# Editing a minibinder against a peptidyl-prolyl cis-trans isomerase

The target is a peptidyl-prolyl cis-trans isomerase from a Prevotellaceae bacterium.

Target sequence: MNAAALAAYKAENENFLANLRGRAGIQELRCGVLYKVVQTAPAPPADADERTLRRHNATPAPRSVVTVHYEGRLIDGQVFDSSRRGAGTPPAFRVNELITGWQVALVNMHIGDVWELYVPAAAGYGERGAGRDIPGHSTLIFRIELLDIA

Starting binder: MTFEELEANPNPTEEELREMLRRLERKHAEFYEESGDPYPLASLAHQMYYVRYLLEEKERRRAQ

Here is the predicted structure of the unmutated complex.
């Protein structure tokens, strides 16, 4: 990719985020991360016991193990990673082993939430990108469903 | 053996888990060896977590 094409791609990714900021439903987090709530956790039953209420109210901590479904794509719609490729079993991992954008988002999510997350390159894979699938300067778009906190 | 085949096995051996972990760690190192940012794609993060978790469980049971 020549320098002009790289600069244009960088600007396109930055403009995508700039155009989202301030739109209805778009919320801001630390590190330039934006999100939109697709689904909130359902309310607990009226007779929920204390354990069920604690689970409903819990959010992940940095060292928590979470189980999620997710799909990640670039601003052109190309999917670079998905929990539904292969067996489709929802993956688990520790929050603090994930990109900054996920860490910032997950600590604010409750079990049952589905968010669409918009991660600037600086909170994702930066100027270098990640392998062949994620160019440098990419804004990352994730749909994340938080299924469980271990 | 692929990660999917290992995941479908209800009782993989320690040798199978260690071999898979070595492959995943090489993939991670090759992917990020020159970057300053150590974070893998979420799919690779899951695979490494899964294998490490199973190895720790086998080691924990042996120690007790």
């Amino acid at each position: 990719m020549n320098a002009a094409a790289l600069a244009a791609y960088k600007a396109e990714n930055e403009n995508f985020l700039a155009n989202l900021r301030g739109r209805a439903g778009i919320q801001e987090l630390r590190c330039g991360v934006l999100y939109k709530v697709v689904q909130t956790a359902p309310a607990p039953p009226a007779d929920a016991d204390e354990r069920t209420l604690r689970r409903h109210n819990a959010t992940p901590a940095p060292r928590s193990v979470v189980t999620v479904h997710y799909e990640g794509r670039l601003i052109d719609g190309q999917v670079f990673d998905s929990s539904r490729r292969g067996a489709g079993t929802p993956p688990a991992f520790r929050v603090n082993e994930l990109i900054t954008g996920w860490q910032v988002a997950l600590v604010n999510m409750h079990i049952g939430d589905v968010w669409e997350l918009y991660v600037p390159a600086a909170a994702g894979y930066g100027e270098r990108g990640a392998g062949r699938d994620i160019p440098g300067h990419s804004t990352l778009i994730f749909r994340i469903e938080l299924l469980d906190i271990a | 053996m692929t990660f999917e085949e290992l995941e479908a096995n209800p009782n993989p051996t320690e040798e199978e888990l260690r071999e898979m972990l070595r492959r995943l760690e090489r993939k991670h190192a090759e992917f990020y060896e020159e970057s300053g940012d150590p974070y893998p794609l979420a799919s690779l993060a899951h695979q490494m977590y899964y294998v490490r978790y199973l190895l720790e469980e086998k080691e924990r049971r042996r120690a007790q």

All structures and changes in binding described here are computed predictions, not measurements.

## 1. L41K

In our computational screen, L41K is predicted to weaken binding greatly. The binder's loop residue Leu41 packs against target Phe80 and Tyr125, and its backbone hydrogen-bonds to Tyr125. With lysine, no reliable bound structure emerges. These aromatic rings probably suit a branched hydrocarbon better than a flexible, charged chain.

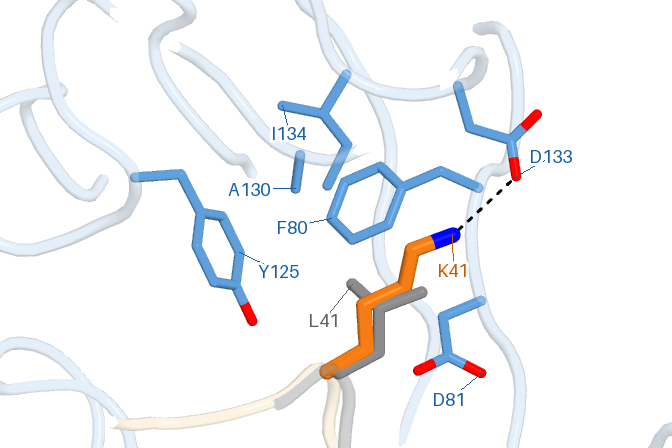
L41K near target Phe80 and Tyr125, with the old side chain gray, the new one orange and target residues blue. These views use one predicted model apiece and draw its polar contacts as dashes; the text follows the consensus of the predictions, so the two can differ.

## 2. D37S, Y39K and Y49F

Predicted affinity following D37S, Y39K and Y49F turns out much higher. Binder Asp37 only grazes target Gly124, whereas Ser37 rests against Tyr125. Lys39 keeps the old tyrosine's packing on target Glu97, Leu98 and Ile99. It loses a hydrogen bond to Gln103, but gains one to the Asn96 backbone and another from its own backbone to Tyr125. Phe49, like Tyr49, covers target Val65, Ala92 and Phe93.

Elsewhere, the backbones of binder Glu33 and Glu34 now bond to target Arg128, and Ser35 meets Ala130. The whole segment may sit more snugly, though no single edit can take the credit. This mutant becomes the parent sequence, on which further edits are made.

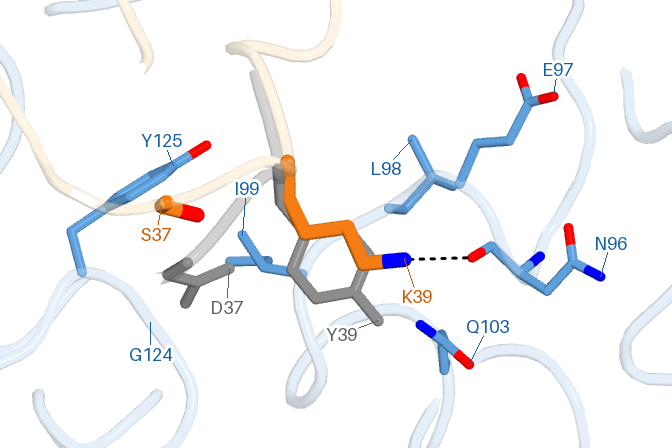
Y39K and D37S with target Asn96 through Ile99, Gln103, Gly124 and Tyr125.

## 3. F31L

The predicted outcome of F31L for engagement of the target is a large loss. Phe31, in the binder's second helix, lies against target Tyr125 and Ala130, and the mutant cannot be placed with confidence. Leucine is also hydrophobic, so the ring's size and flat shape seem to matter.

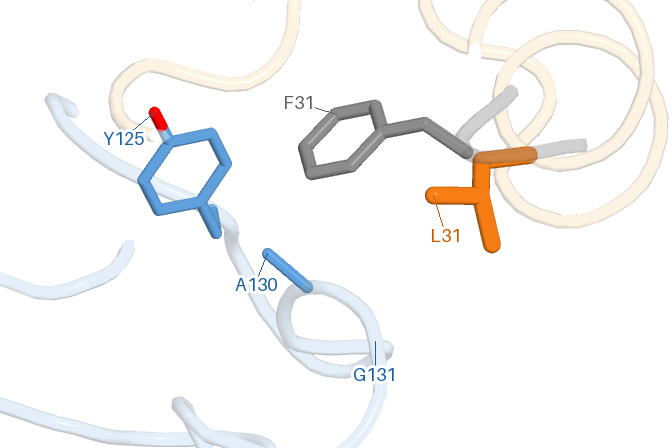
F31L beside target Tyr125, Ala130 and Gly131.

## 4. E34L, P40V and F49N

Modelled binding under E34L, P40V and F49N is severely impaired, with no dependable complex. In the parent, the backbones of Glu34 and Pro40 bond to target Arg128 and Tyr125, respectively. Asparagine at 49 puts a small polar group where a ring covered a nonpolar patch, a plausible cost, but the three effects cannot be separated.

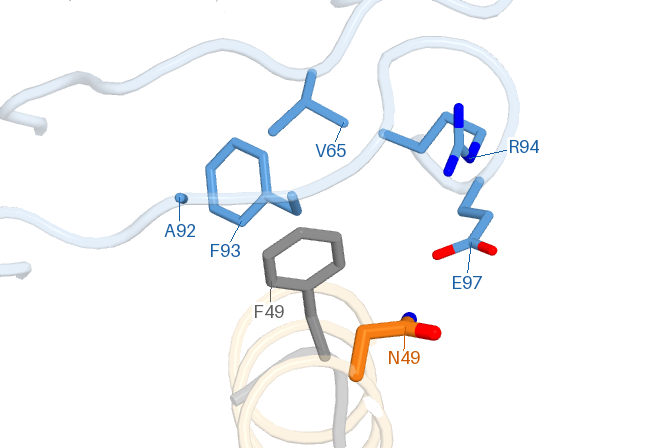
F49N laid onto the parent's pose, near target Val65, Ala92 and Phe93.

## 5. E7W, F31N and K39L

The screen predicts that E7W, F31N and K39L together weaken binding sharply, leaving the binder's position uncertain. Binder Glu7 only brushes target Ala87 and Thr89. The other edits are likelier causes: Asn31 lacks the ring that meets Tyr125, and leucine's side chain at 39 cannot donate a hydrogen bond to Asn96.

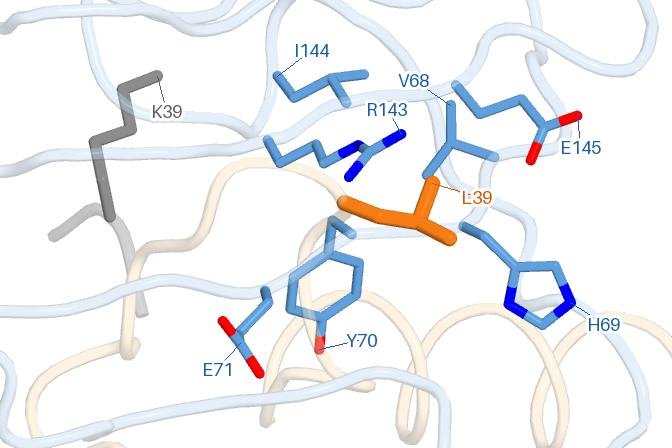
K39L laid onto the parent's pose, with target Val68 through Glu71 and Arg143 through Glu145.

## 6. E19A

Computed affinity following E19A turns out essentially unchanged. Neither glutamate nor alanine at this position in the binder's second helix makes lasting contact with the target, and both suit a helix. The edit is not kept.

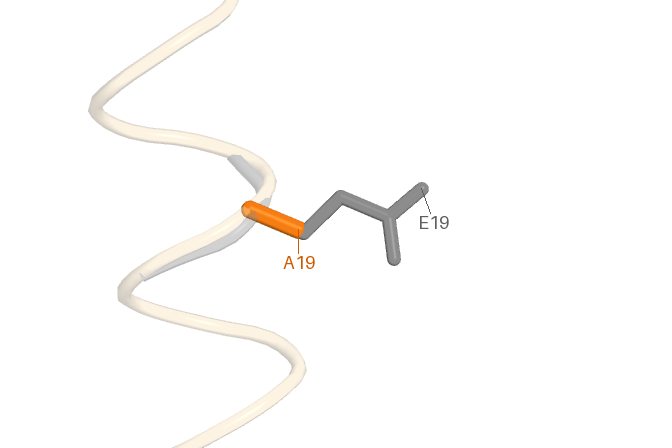
E19A, with no target residue close enough to draw.

## 7. F49A

For target engagement, the predicted result of F49A is a heavy loss. Phe49, in the binder's third helix, spans target Val65, Ala92 and Phe93, and the alanine mutant finds no convincing placement. A methyl group presumably buries too little of this patch.

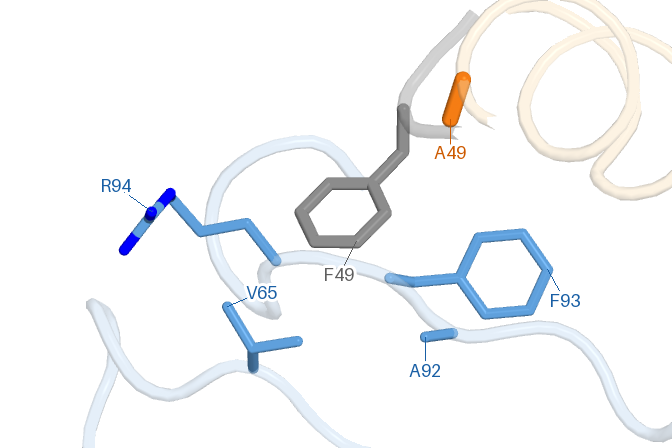
F49A facing target Val65, Ala92, Phe93 and Arg94.

## 8. S43Q

Predicted binding under S43Q is badly impaired. Binder Ser43 hydrogen-bonds through its backbone to target Tyr70 and Asp81, and through its side chain to Asp81. Glutamine yields no trustworthy complex. Although polar, it is probably too long to bond to Asp81 while the backbone stays this close.

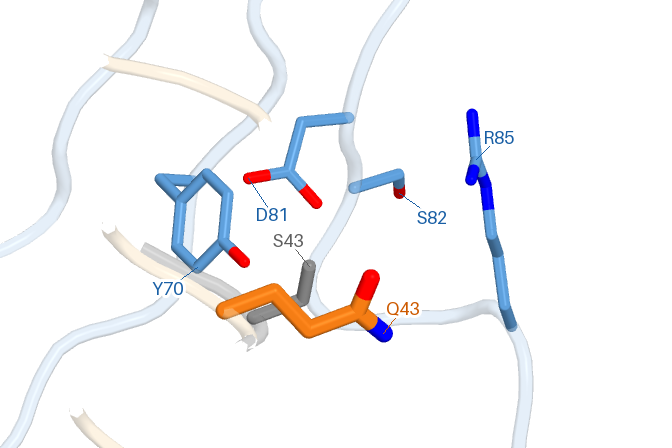
S43Q laid onto the parent's pose, near target Tyr70, Asp81, Ser82 and Arg85.

## 9. P38D

In the screen, P38D is predicted to strengthen binding. Neither residue at this binder loop position touches the target steadily, so contacts do not explain the gain. Releasing proline's constraint might help the neighboring residues settle. The parent sequence now includes Asp38.

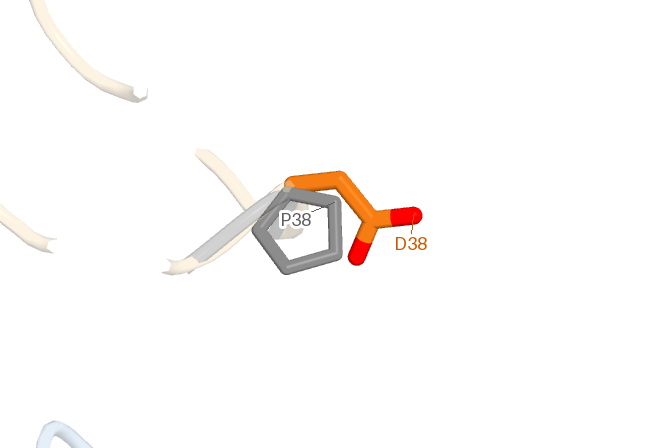
P38D, with no target residue within drawing range.

## 10. E7D, K39Y and A45L

Expected affinity following E7D, K39Y and A45L turns out far lower, and no binding arrangement is well supported. Binder Glu7 is peripheral, but restoring tyrosine at 39 may forfeit the bond to target Asn96. Binder Ala45 already touches target Phe93, so leucine could crowd it. Neither explanation is tested alone.

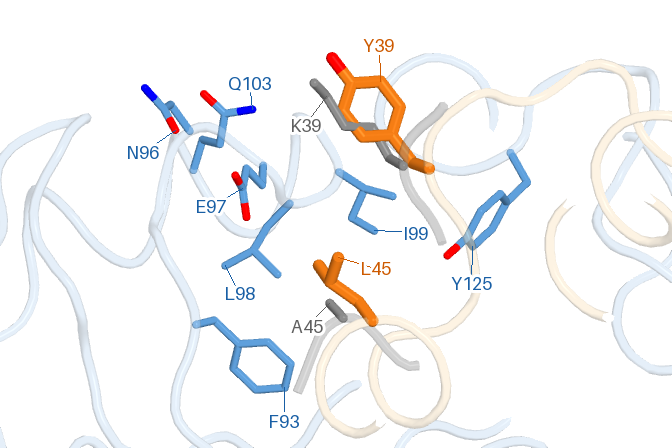
K39Y and A45L with target Phe93, Asn96 through Ile99, Gln103 and Tyr125.

## 11. A8V, G36P and S43K

The computed outcome of A8V, G36P and S43K is a major loss of engagement, without a credible bound structure. Binder Ala8 has no regular target contact. Gly36 skims target Arg128, and proline could distort the loop there. Lys43 might seem a good partner for target Asp81, but like glutamine it may be too long for serine's place.

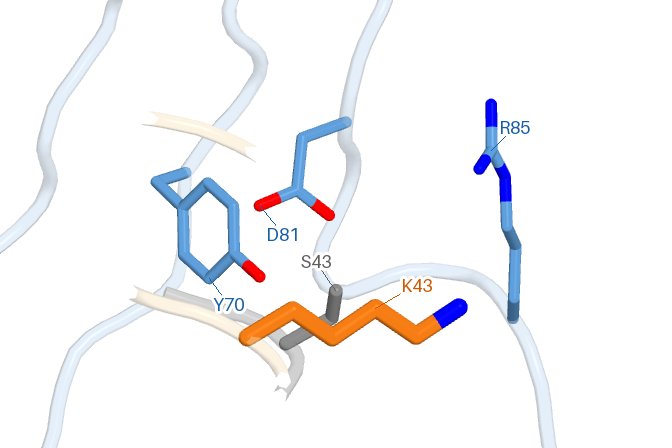
S43K laid onto the parent's pose, near target Tyr70, Asp81 and Arg85.

## 12. K39H

Modelled binding under K39H is impaired. Binder His39 still packs on target Glu97, Leu98 and Ile99 and keeps its backbone bond to Tyr125. However, it bonds to the backbones of Glu97 and Leu98 instead of Asn96. Lysine's reach and positive charge may fit this carbonyl-lined site better than a shorter, mostly neutral side chain.

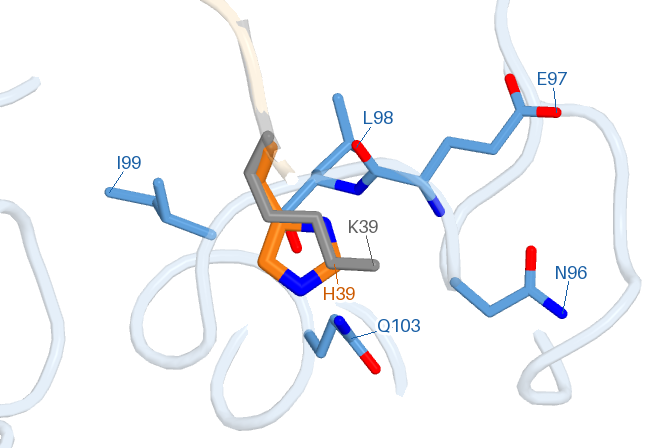
K39H beside target Asn96 through Ile99 and Gln103.

## 13. E19A

Screened again, now alongside Asp38, E19A is predicted to leave binding about the same. Binder position 19 still has no steady partner on the target, and the parent keeps its glutamate.

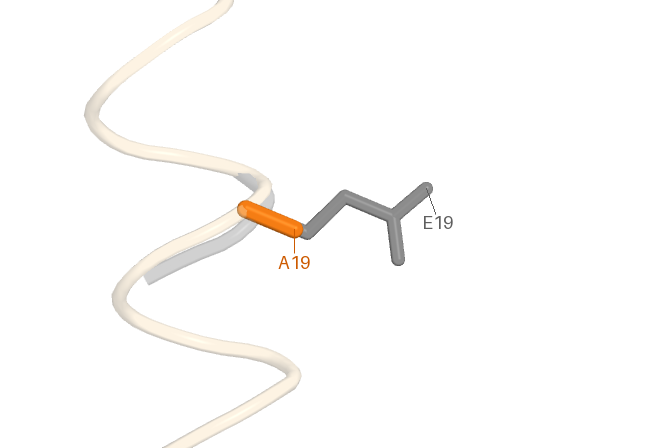
E19A, with no target residue near enough to show.

## 14. N9L, M48L and Y53M

Predicted affinity following N9L, M48L and Y53M turns out higher. Position 9 lies in a binder loop, and 48 and 53 in the third helix. None contacts the target consistently before or after, so any benefit from binder packing is conjecture. All three edits enter the parent sequence.

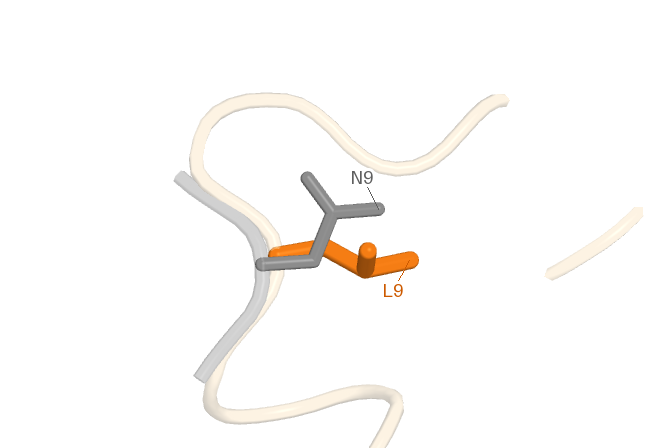
N9L, with no target residue close enough to appear.

## 15. F31Y, E34D and P40L

The modelled outcome of F31Y, E34D and P40L for engagement is a steep loss, with no reliable placement. Tyr31 adds a hydroxyl to the ring that meets target Tyr125 and Ala130. Asp34 favors helices less than glutamate, and Leu40 frees a constrained backbone, potentially disturbing bonds to target Arg128 and Tyr125. Any of these could contribute.

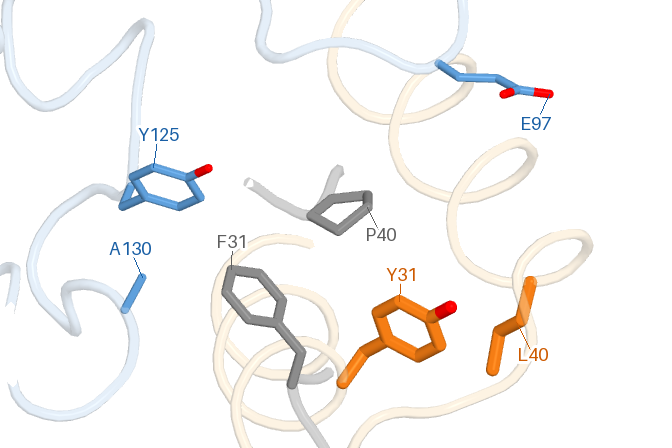
F31Y and P40L near target Glu97, Tyr125 and Ala130.

## 16. E34D, K39D and P40V

Computed binding under E34D, K39D and P40V is strongly impaired, and the complex is poorly defined. All three binder positions make backbone hydrogen bonds to the target in the parent. Asp39 also reverses the charge beside target Glu97 and the Asn96 carbonyl, which is probably unfavorable, though its share is unknown.

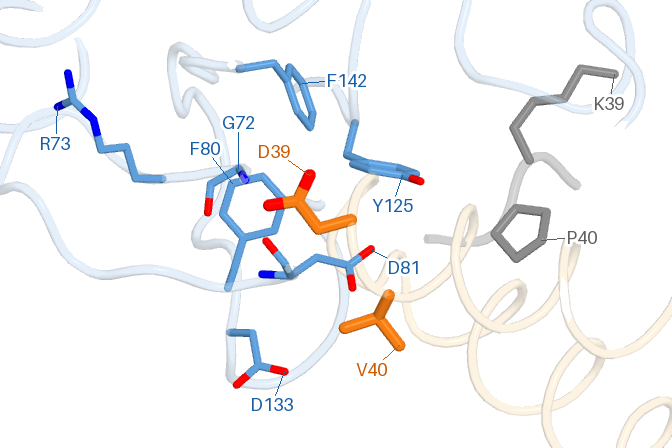
K39D and P40V laid onto the parent's pose, with target residues including Phe80, Asp81 and Tyr125.

## 17. F31V, E33D and E34Y

Our screen predicts that F31V, E33D and E34Y weaken binding greatly. Binder Val31 loses the packing on target Tyr125 and Ala130. Both backbone bonds to target Arg128 disappear: Asp33 only grazes it, and Tyr34 has no steady contact. Together, the edits appear to loosen this end of the second helix from the target.

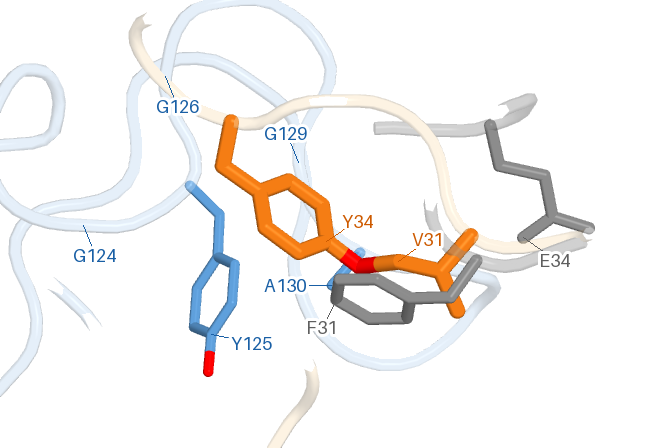
E34Y and F31V, with the old binder laid onto the new pose, near target Gly124, Tyr125, Gly126, Gly129 and Ala130.

## 18. P40V

Expected affinity following P40V alone turns out much lower, with no confident model of the complex. Binder Pro40 bonds to target Tyr125 through its backbone, which valine could in principle also do. Proline's ring therefore probably holds the loop in shape. This edit could by itself account for the losses in mutants 4 and 16.

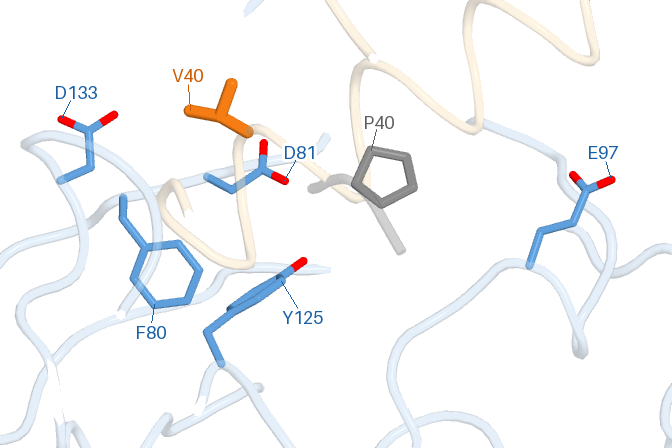
P40V laid onto the parent's pose, with target Phe80, Asp81, Glu97, Tyr125 and Asp133.

## 19. F49L

The predicted outcome of F49L for target engagement is a loss. Binder Leu49 still packs on target Ala92 and Phe93 but no longer reaches Val65. The drop is milder than with alanine, suggesting that coverage of the whole patch matters.

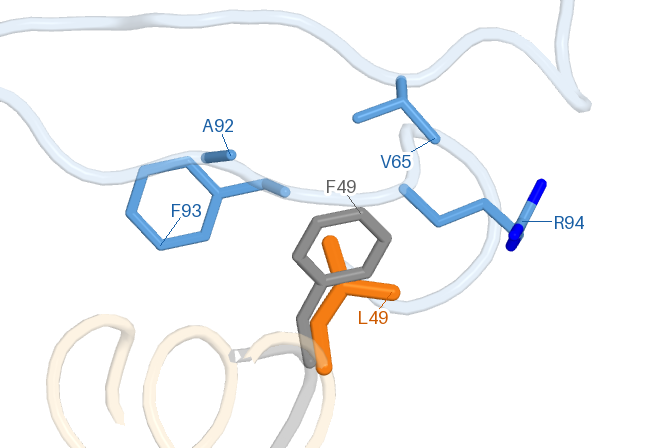
F49L facing target Val65, Ala92, Phe93 and Arg94.

## The best design and what the target favors

The best design is mutant 14, carrying N9L, D37S, P38D, Y39K, M48L, Y49F and Y53M. It has a confidently modelled interface and is predicted to bind far better than the starting binder.

Final binder: MTFEELEALPNPTEEELREMLRRLERKHAEFYEESGSDKPLASLAHQLFYVRMLLEEKERRRAQ

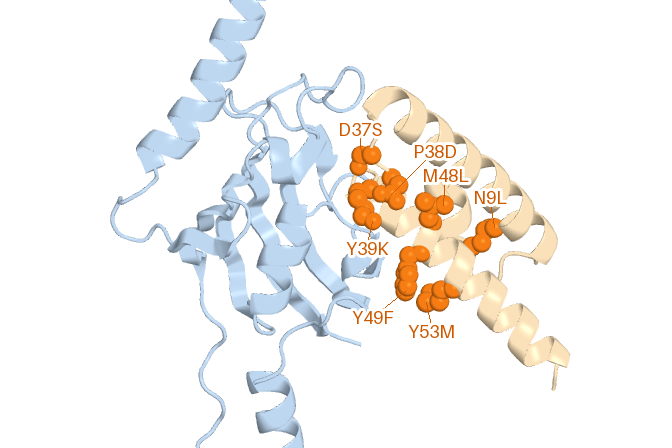
The final complex, with the target pale blue, the binder pale orange and side chains that differ from the start as orange spheres.

The predictions favor phenylalanine at binder position 31, against target Tyr125 and Ala130, and at 49, across Val65, Ala92 and Phe93. In the binder's loop, they favor lysine at 39 reaching the target's Asn96 backbone, proline at 40, and hydrophobic leucine at 41 against Phe80 and Tyr125. Position 43 appears to need a small hydrogen-bonding side chain, serine, beside target Tyr70 and Asp81.

Other binder contacts are present in the models but not tested singly. Glu33 and Glu34 bond through their backbones to target Arg128, while Ser35 and Ser37 touch Ala130 and Tyr125. Ala42, Ala45 and His46 gather around target Phe93.

The predictions argue against shrinking either phenylalanine, swapping Lys39 for histidine or Pro40 for valine, placing a charge at 41, or lengthening residue 43. With those features intact, they leave room for gains at positions that make no steady contact with the target.